# Editing an antibody Fv against the HscB J domain

The target is the J domain of the co-chaperone protein HscB homolog from Colwellia psychrerythraea.

Target sequence: NYFQLFNIEVSFDVDLQQLSSSYQTLQKTVHPDKFAHASEQEQRIAVQKSAQINDAYQTLKNPLQRAEYILVQ

Starting Fv, numbered sequentially along each chain: VH: QVQLQQPGAELVKPGASVKMSCKASGYIFTLVKITWVKQRPGQGLEWIGDINLFLGFTNYNEKFKSKATLTVDTSSSTAYMQLRSLTSEDSAVYYCAREDLLPEDGNEVEIYWGQGTSVTVSS VL: DIVLTQSPVSLAVSLGQRATISCRASESLLLFGDNELYWYQQKPGQAPKLLIYRASNLESGIPARFSGSGSRTDFTLTIHPVEADDVATYYCQQTFTTPSTFGGGTKLEIK

Computed backbone of the complex, before any changes:
């Protein structure tokens, strides 16, 4: 789930600074320079993971979207 | 707190295969990279490869692609390396290491090393 | 492959003095503001022990007499003051690109 991705507890209240810091750390992991010598498939996976990290971040950053995500779970 | 448990020694015959484990205490997180390193007696450290569990792919040193296979069983928190077609050149200590890709303190690097498995290839 | 060349291959240093170990990379290790270079200490029969991450950051639990410096291709591990417990072999490692590589090692002895 999105909270596990950022190594935080499931909660309606989220420390946005901590969330932002975890987001930036994860995006560095998929940075294109890390994969400059990787196969096209590996580069595509990194792009897909970057998009997944961003989608999770935007959901948890927004209080309404975060609440909707929790209630659907 | 995190410890990587490796068997201390493996005695194997030439031409055989050996599969060694690297078991993490506690939970395996999907945000880890498991690295394997070879060290022959009196020699330096040699990177074999790693598994990035977040990205879901495995990288090998070309030198070891035909020798080693790296796998992970996330349900048991155990990484494995299989070495095949063993020769005396494979006699070495093999270390596993775990890097947490999103450590609790976001600015630190957390890398945990096993104590190594000594593989001896003899008739 | 990125080659890491360590110098010297060995050195002897008097207790209380400064030890300086060099690691030179064949390509820049700078990635998004961080140098992907790590320093390890290894004593006989033991696993490598991380000292310095990303060129200059001291790992938790490592004494402040260890420090790392440098950028891009030229990196230095400094031990000051040298203590008896520092007798070991020291390795640099790059994780900038696959395959990851280690330097050849530098053996530190007490004179």
């Amino acid at each position: 789930n999105y909270f596990q991705l950022f190594n935080i507890e499931v909660s309606f209240d989220v420390d946005l600074q901590q969330l932002s810091s975890s987001y930036q750390t994860l995006q560095k992991t998929v940075h294109p320079d890390k994969f400059a010598h990787a196969s096209e498939q590996e580069q595509r996976i990194a792009v897909q993971k970057s998009a997944q990290i961003n989608d999770a971040y935007q959901t948890l950053k927004n209080p309404l979207q975060r609440a909707e995500y929790i209630l659907v779970q | 707190q995190v410890q990587l448990q490796q068997p201390g020694a493996e005695l194997v015959k030439p031409g055989a295969s050996v599969k060694m484990s690297c078991k993490a205490s506690g939970y395996i997180f999907t945000l880890v990279k498991i690295t394997w390193v070879k060290q022959r007696p009196g020699q330096g450290l040699e990177w074999i490869g790693d598994i990035n569990l977040f990205l879901g792919f495995t990288n090998y040193n070309e030198k070891f692609k035909s020798k080693a296979t790296l796998t992970v069983d996330t349900s048991s928190s155990t990484a494995y390396m299989q070495l095949r077609s063993l020769t005396s050149e494979d006699s070495a200590v093999y270390y596993c290491a775990r890097e947490d890709l999103l450590p609790e303190d976001g600015n630190e690097v957390e890398i945990y090393w096993g104590q190594g498995t000594s593989v001896t290839v003899s008739s | 492959d990125i080659v890491l060349t360590q110098s010297p291959v060995s050195l002897a240093v008097s207790l209380g003095q400064r030890a300086t170990i060099s690691c030179r990379a064949s390509e820049s290790l700078l990635l998004f503001g961080d140098n992907e270079l790590y320093w390890y200490q290894q004593k006989p029969g033991q696993a490598p022990k991380l000292l310095i991450y990303r060129a200059s950051n001291l790992e938790s639990g490592i004494p402040a007499r260890f420090s790392g410096s440098g950028s891009r291709t030229d990196f230095t591990l400094t031990i000051h003051p040298v203590e008896a417990d520092d007798v070991a072999t020291y390795y640099c490692q790059q994780t900038f690109t696959t395959p990851s590589t280690f330097g050849g090692g530098t053996k530190l002895e007490i004179k």

All structures and outcomes here are predicted rather than measured, and real binding may differ.

## 1. VH F54L and VH G106L

Q: What happens with VH F54L in CDR-H2 and VH G106L in CDR-H3?

A: The pair is predicted to be tolerated, ranking about level with the start, which remains the working design. VH F54 lies against target L5, V30, K49 and I53, whereas the smaller leucine keeps only V30. VH L106 reaches target S21, where glycine has no lasting contact, so gains may offset losses.

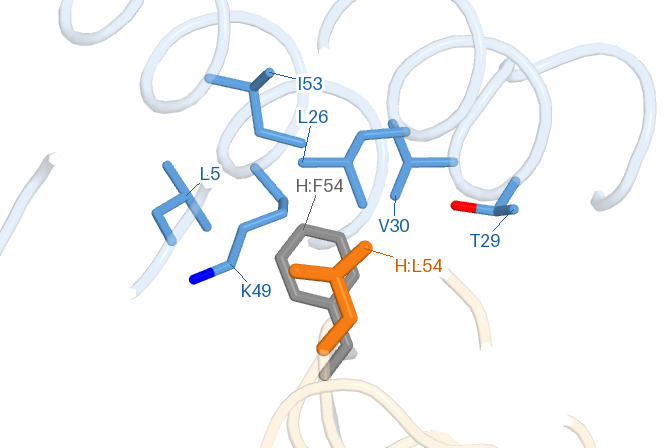
VH F54L near target L5, V30, K49 and I53, with the old side chain gray, the new one orange and target residues blue. These views use one predicted model apiece and draw its polar contacts as dashes; the text counts only contacts that most of the models share.

## 2. VH T30S and VL F32M

Q: How does the design fare with VH T30S in CDR-H1 and VL F32M in CDR-L1?

A: It ranks higher, and both edits enter the working design. VL F32 meets only target H31, while the flexible methionine also lies along Q27 and K28. Neighboring VL L31 gains target K28 and H31. Neither residue at VH 30 steadily touches the target, so methionine is the likelier contributor, though it is not tested alone.

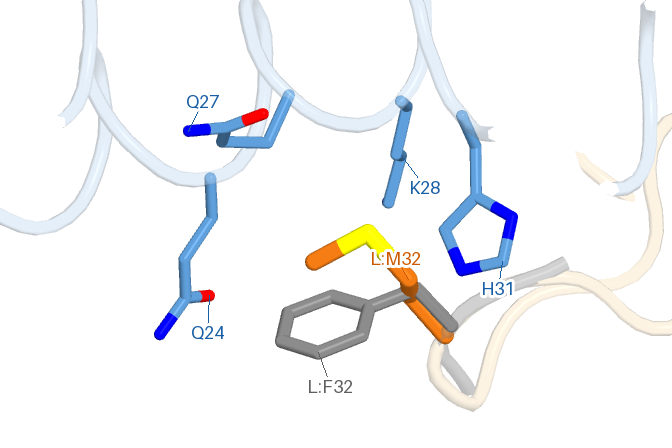
VL F32M beside target Q27, K28 and H31, with the old binder laid onto the new pose.

## 3. VH F57K and VL F96M

Q: What follows from replacing two rings, through VH F57K in CDR-H2 and VL F96M in CDR-L3?

A: The edits are predicted to be severely damaging and are dropped. VH F57 rests on target F35, E42 and I45, and VL F96 on target D33. The variant cannot be placed reliably, so its contacts are unknown. A charge beside the nonpolar target F35 and I45 may be costly, even with E42 nearby.

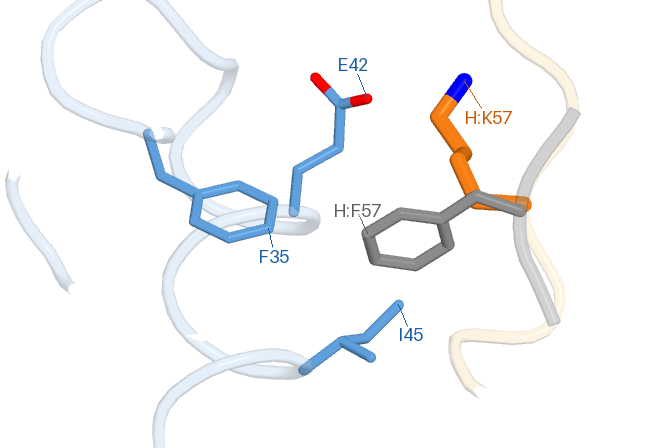
VH F57K with target F35, E42 and I45.

## 4. VH L55S and VL L31F

Q: Where does a variant with VH L55S in CDR-H2 and VL L31F in CDR-L1 rank?

A: Far lower, so the working design stands. VH L55 sits against target V30, F35 and K49, and VL L31 against target K28, H31 and K34. No dependable arrangement emerges afterward. Serine removes nonpolar surface and phenylalanine adds bulk, and either could be responsible.

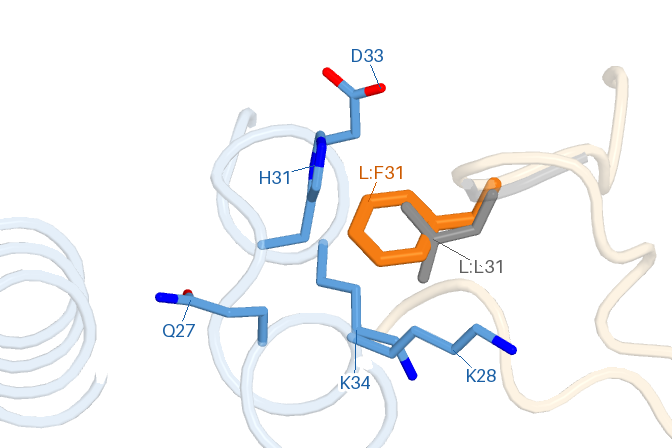
VL L31F near target K28, H31 and K34, with the variant laid onto the earlier design's pose.

## 5. VH F54L and VL T95D

Q: What if VH F54L comes with VL T95D in CDR-L3?

A: This combination is predicted to be advantageous and becomes the working design. VH L54 touches target V30 and K49, giving up the ring's contacts with L5, L26 and I53. VL D95 keeps threonine's backbone hydrogen bond to target K34 and brings a negative charge near that lysine. Elsewhere, VH L55 gains target A46 and VH L101 gains target T29. Since variant 1 also carries VH F54L without benefit, the aspartate may matter more, but the backgrounds differ.

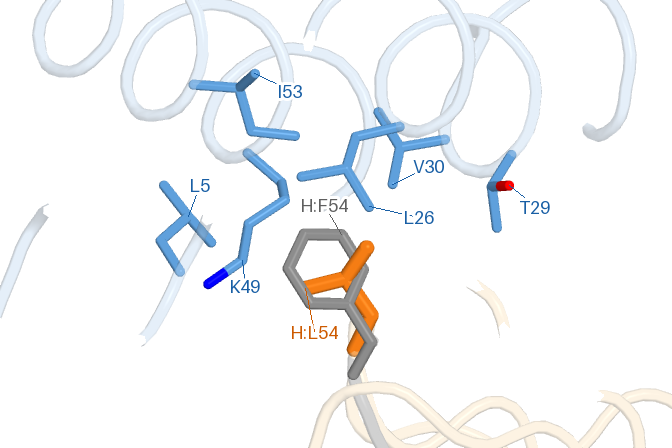
VH F54L among target L5, L26, V30, K49 and I53.

## 6. VH F57R, VH E104T and VL L31S

Q: How do VH F57R, VL L31S and the CDR-H3 edit VH E104T work together?

A: They rank far lower and are discarded. The variant has no trustworthy placement. VH E104 only grazes target N7 beforehand, so the likelier costs are replacing the VH F57 ring on target F35 and I45 with a charge, and shortening VL L31 against target H31 and K34.

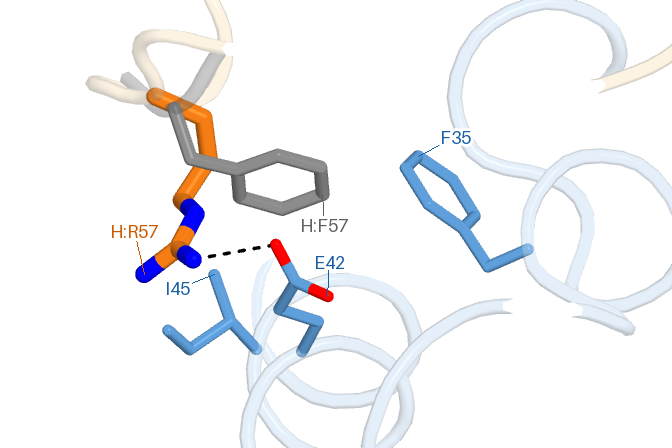
VH F57R with target F35, E42 and I45.

## 7. VH L55H and VL L31I

Q: What comes of exchanging two leucines through VH L55H and VL L31I?

A: The prediction is heavily damaging, and both leucines stay. The new contacts cannot be modelled with confidence. Polar histidine may fit poorly where VH L55 meets target V30, F35, A46 and K49, or isoleucine's earlier branch may disturb the fit of VL 31 on target H31 and K34.

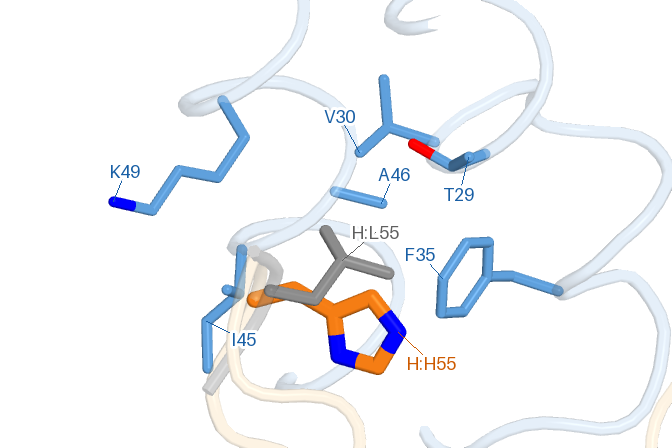
VH L55H near target V30, F35, A46 and K49.

## 8. VH F57T and VL T97S

Q: What is the effect of VH F57T with VL T97S in CDR-L3?

A: The ranking hardly moves, and the working design is unchanged. VH T57 loses target F35 but still touches I45 and E42, and both it and VH N59 hydrogen-bond to target E42. VL S97 gives up a hydrogen bond to the target K34 backbone and merely brushes H37. The new polar contacts may compensate.

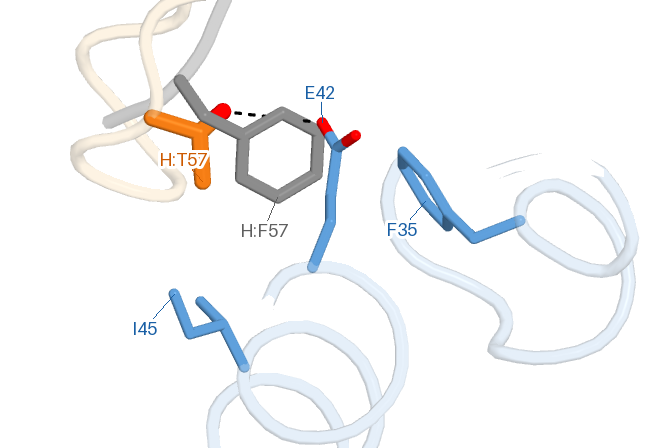
VH F57T with target F35, E42 and I45.

## 9. VH L102Q and VL L31N

Q: What happens when amides replace leucines, with VH L102Q in CDR-H3 and VL L31N?

A: The variant ranks much lower and is set aside. VH L102 nestles among target F6, N7, S22, T25 and L26. Glutamine adds hydrogen bonds to the backbone of target L5 and S22 but loses packing on S22 and T25. VL N31 trades contact with target H31 and K34 for a hydrogen bond to the K28 backbone. These bonds apparently do not repay the lost nonpolar contact.

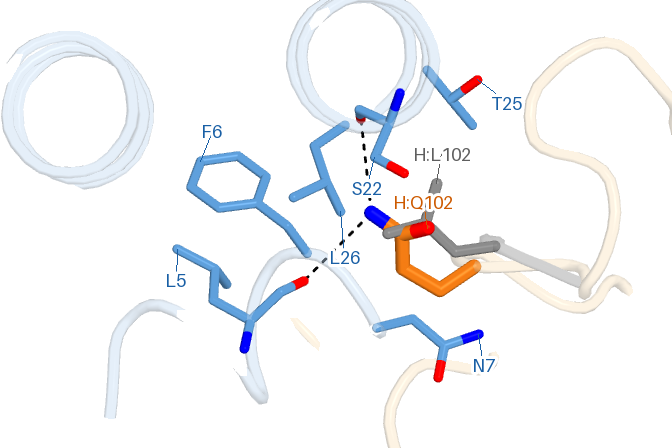
VH L102Q among target L5, F6, N7, S22, T25 and L26.

## 10. VH L55I, VH N59Y and VL D34Y

Q: How does the design respond to VH L55I and VH N59Y in CDR-H2, plus VL D34Y in CDR-L1?

A: It ranks lower, so none is kept. VH I55 holds target V30 and F35 but loses A46 and K49. VH Y59 keeps target F35 and adds E42, while VH F57 loses target F35. VL Y34 still touches target K28 but cannot form aspartate's salt bridge. Any of these losses could contribute.

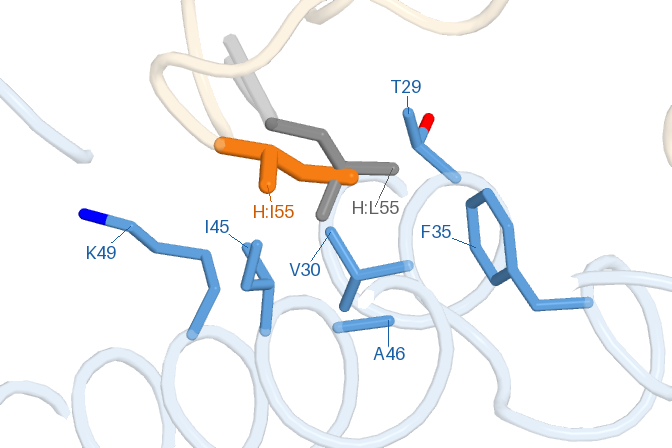
VH L55I near target V30, F35, A46 and K49.

## 11. VH L54N and VH E108G

Q: What do VH L54N and the CDR-H3 edit VH E108G do?

A: They are predicted to be strongly damaging and are not retained. VH L54 rests on target V30 and K49, whereas asparagine only skims that area, suggesting a need for a nonpolar side chain. VH 108 has no steady target contact either way, though glycine could loosen its loop.

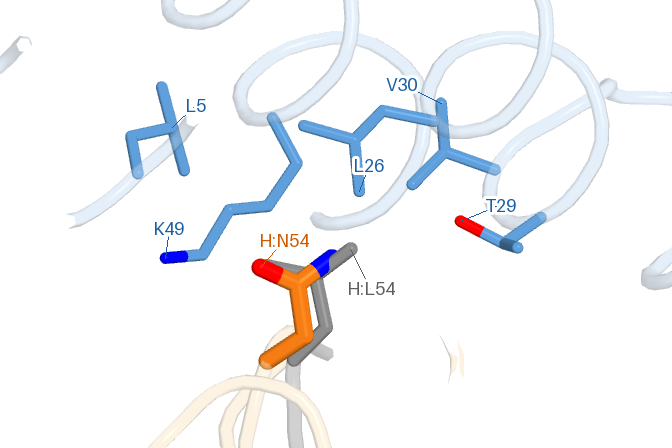
VH L54N near target L5, L26, T29, V30 and K49.

## 12. VH K33I, VH G106L and VL F96R

Q: What results from VH K33I in CDR-H1 together with VH G106L and VL F96R?

A: The trio ranks higher and forms the new working design. VH I33 lightly touches target T29 and VH L106 meets target S21, both from positions previously without steady contact. VL F96 only brushes target K34, while arginine hydrogen-bonds to the D33 backbone. VH L54 gains target L26 and T29, and VH L55 gains target I45, although VL D95 and VL T97 lose hydrogen bonds to target K34. No single edit can take the credit.

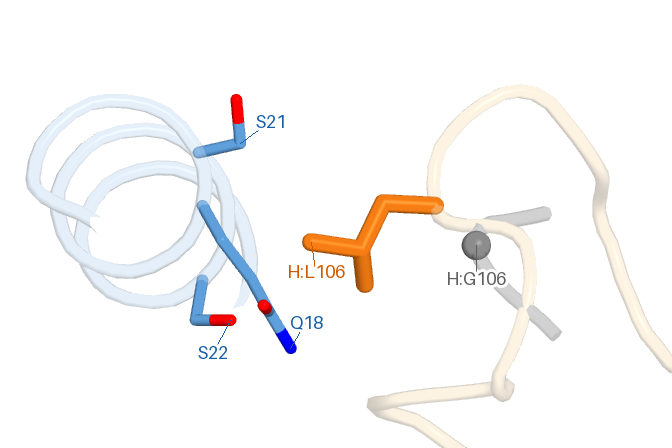
VH G106L with target Q18, S21 and S22.

## 13. VH L55F and VL R54N

Q: Where do VH L55F and the CDR-L2 edit VL R54N leave the design?

A: It ranks lower, and neither edit carries forward. VL N54 removes a positive charge near target K28, which should in principle help. However, VH F55 reaches target I53 at the expense of F35, I45 and A46, and neighboring VH L54 loses target T29 and V30. The ring may be too bulky for the loop to sit as before.

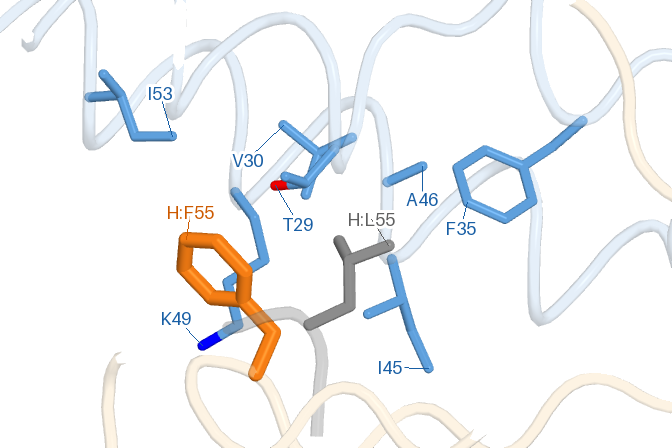
VH L55F among target V30, F35, I45, A46, K49 and I53.

## 14. VH F57T and VL E59A

Q: How does VH F57T fare alongside VL E59A in CDR-L2?

A: The pair is predicted to be tolerated, without a gain, so the working design stays. VH T57 keeps target I45 but loses F35 and E42, and VL 59 makes no lasting contact in either form. The hydrogen bonds to target E42 seen in variant 8 are absent, suggesting the ring is dispensable even without them.

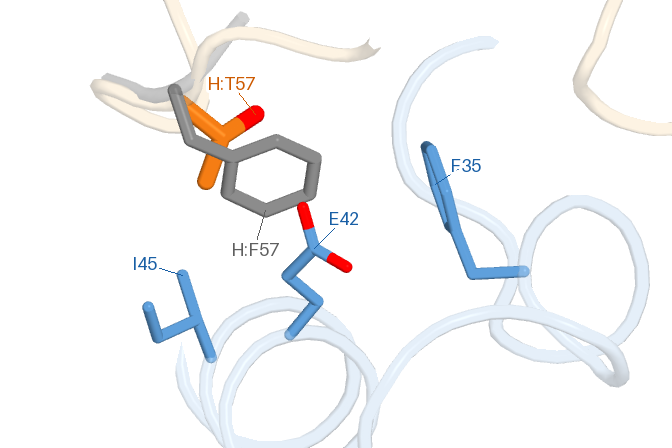
VH F57T beside target F35, E42 and I45.

## 15. VH F57L and VL R96D

Q: What about VH F57L with the charge reversal VL R96D?

A: The variant ranks about the same and is not adopted. VH L57 keeps target E42 and I45 but not F35. VL D96 loses arginine's hydrogen bond to target D33, while VL D95 regains its backbone bond to target K34. Neither replaced side chain appears essential.

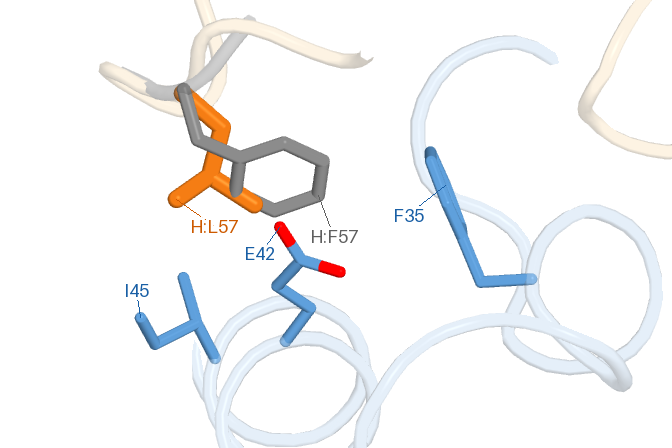
VH F57L with target F35, E42 and I45.

## 16. VH L54F, VH L106Q and VL L31A

Q: What is expected from VH L54F, VH L106Q and VL L31A?

A: The set is predicted to be damaging and is left out. VH F54 loses target T29 but adds L5, K49 and I53. VH Q106 exchanges target S21 for Q18 and a hydrogen bond to S22. VL A31 scarcely reaches target K28 and loses H31 and K34, and VL M32 also loses target H31. The thinner CDR-L1 contact is a plausible cause.

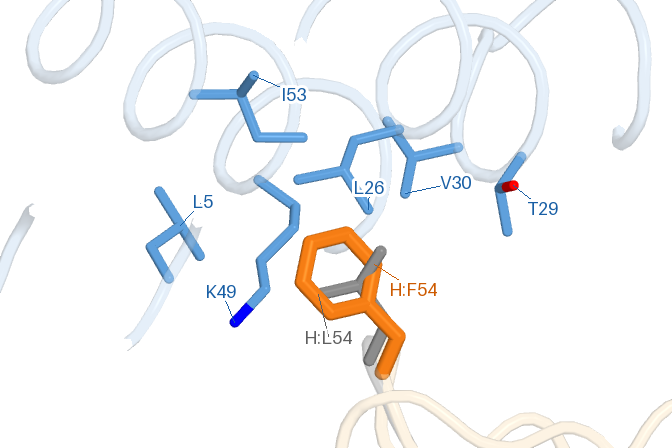
VH L54F among target L5, L26, V30, K49 and I53.

## What this target wants from a binder

The best design is variant 12, which ranks far higher than the start and has a confidently predicted interface. It carries T30S, K33I, F54L and G106L in VH, and F32M, T95D and F96R in VL.

Final sequence: VH: QVQLQQPGAELVKPGASVKMSCKASGYIFSLVIITWVKQRPGQGLEWIGDINLLLGFTNYNEKFKSKATLTVDTSSSTAYMQLRSLTSEDSAVYYCAREDLLPEDLNEVEIYWGQGTSVTVSS VL: DIVLTQSPVSLAVSLGQRATISCRASESLLLMGDNELYWYQQKPGQAPKLLIYRASNLESGIPARFSGSGSRTDFTLTIHPVEADDVATYYCQQDRTTPSTFGGGTKLEIK

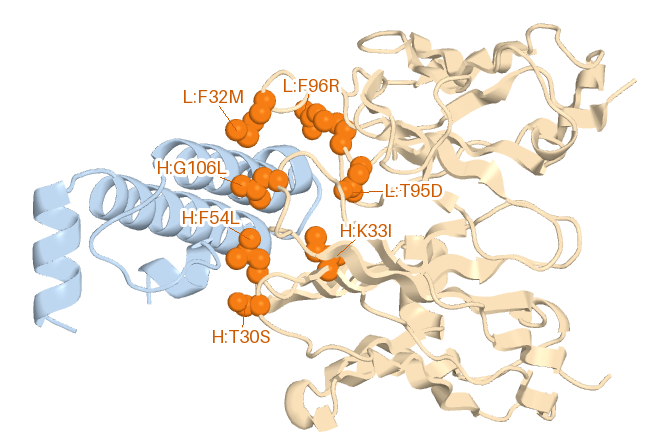
The final complex, with the target pale blue, the binder pale orange and side chains that differ from the start as orange spheres.

The predictions favor leucines at the heart of the interface: VH L54 on target L26, T29 and V30; VH L55 on target V30, F35, I45, A46 and K49; VH L102 around target F6 and L26; and VL L31 on target K28, H31 and K34. Every variant replacing VH L55 or VL L31 ranks lower, even with isoleucine, although each carries other edits too.

Around that core, they favor flexible VL M32 along target Q27, K28 and H31, and acidic partners for the lysines, with VL D34 and VL E36 bridging to target K28 and VL D95 to target K34. VH 57 accepts phenylalanine, leucine or threonine.

They argue against lysine or arginine at VH 57, against polar replacements for the core leucines even when new hydrogen bonds appear, and against changing the size or branching of VH L55 or VL L31.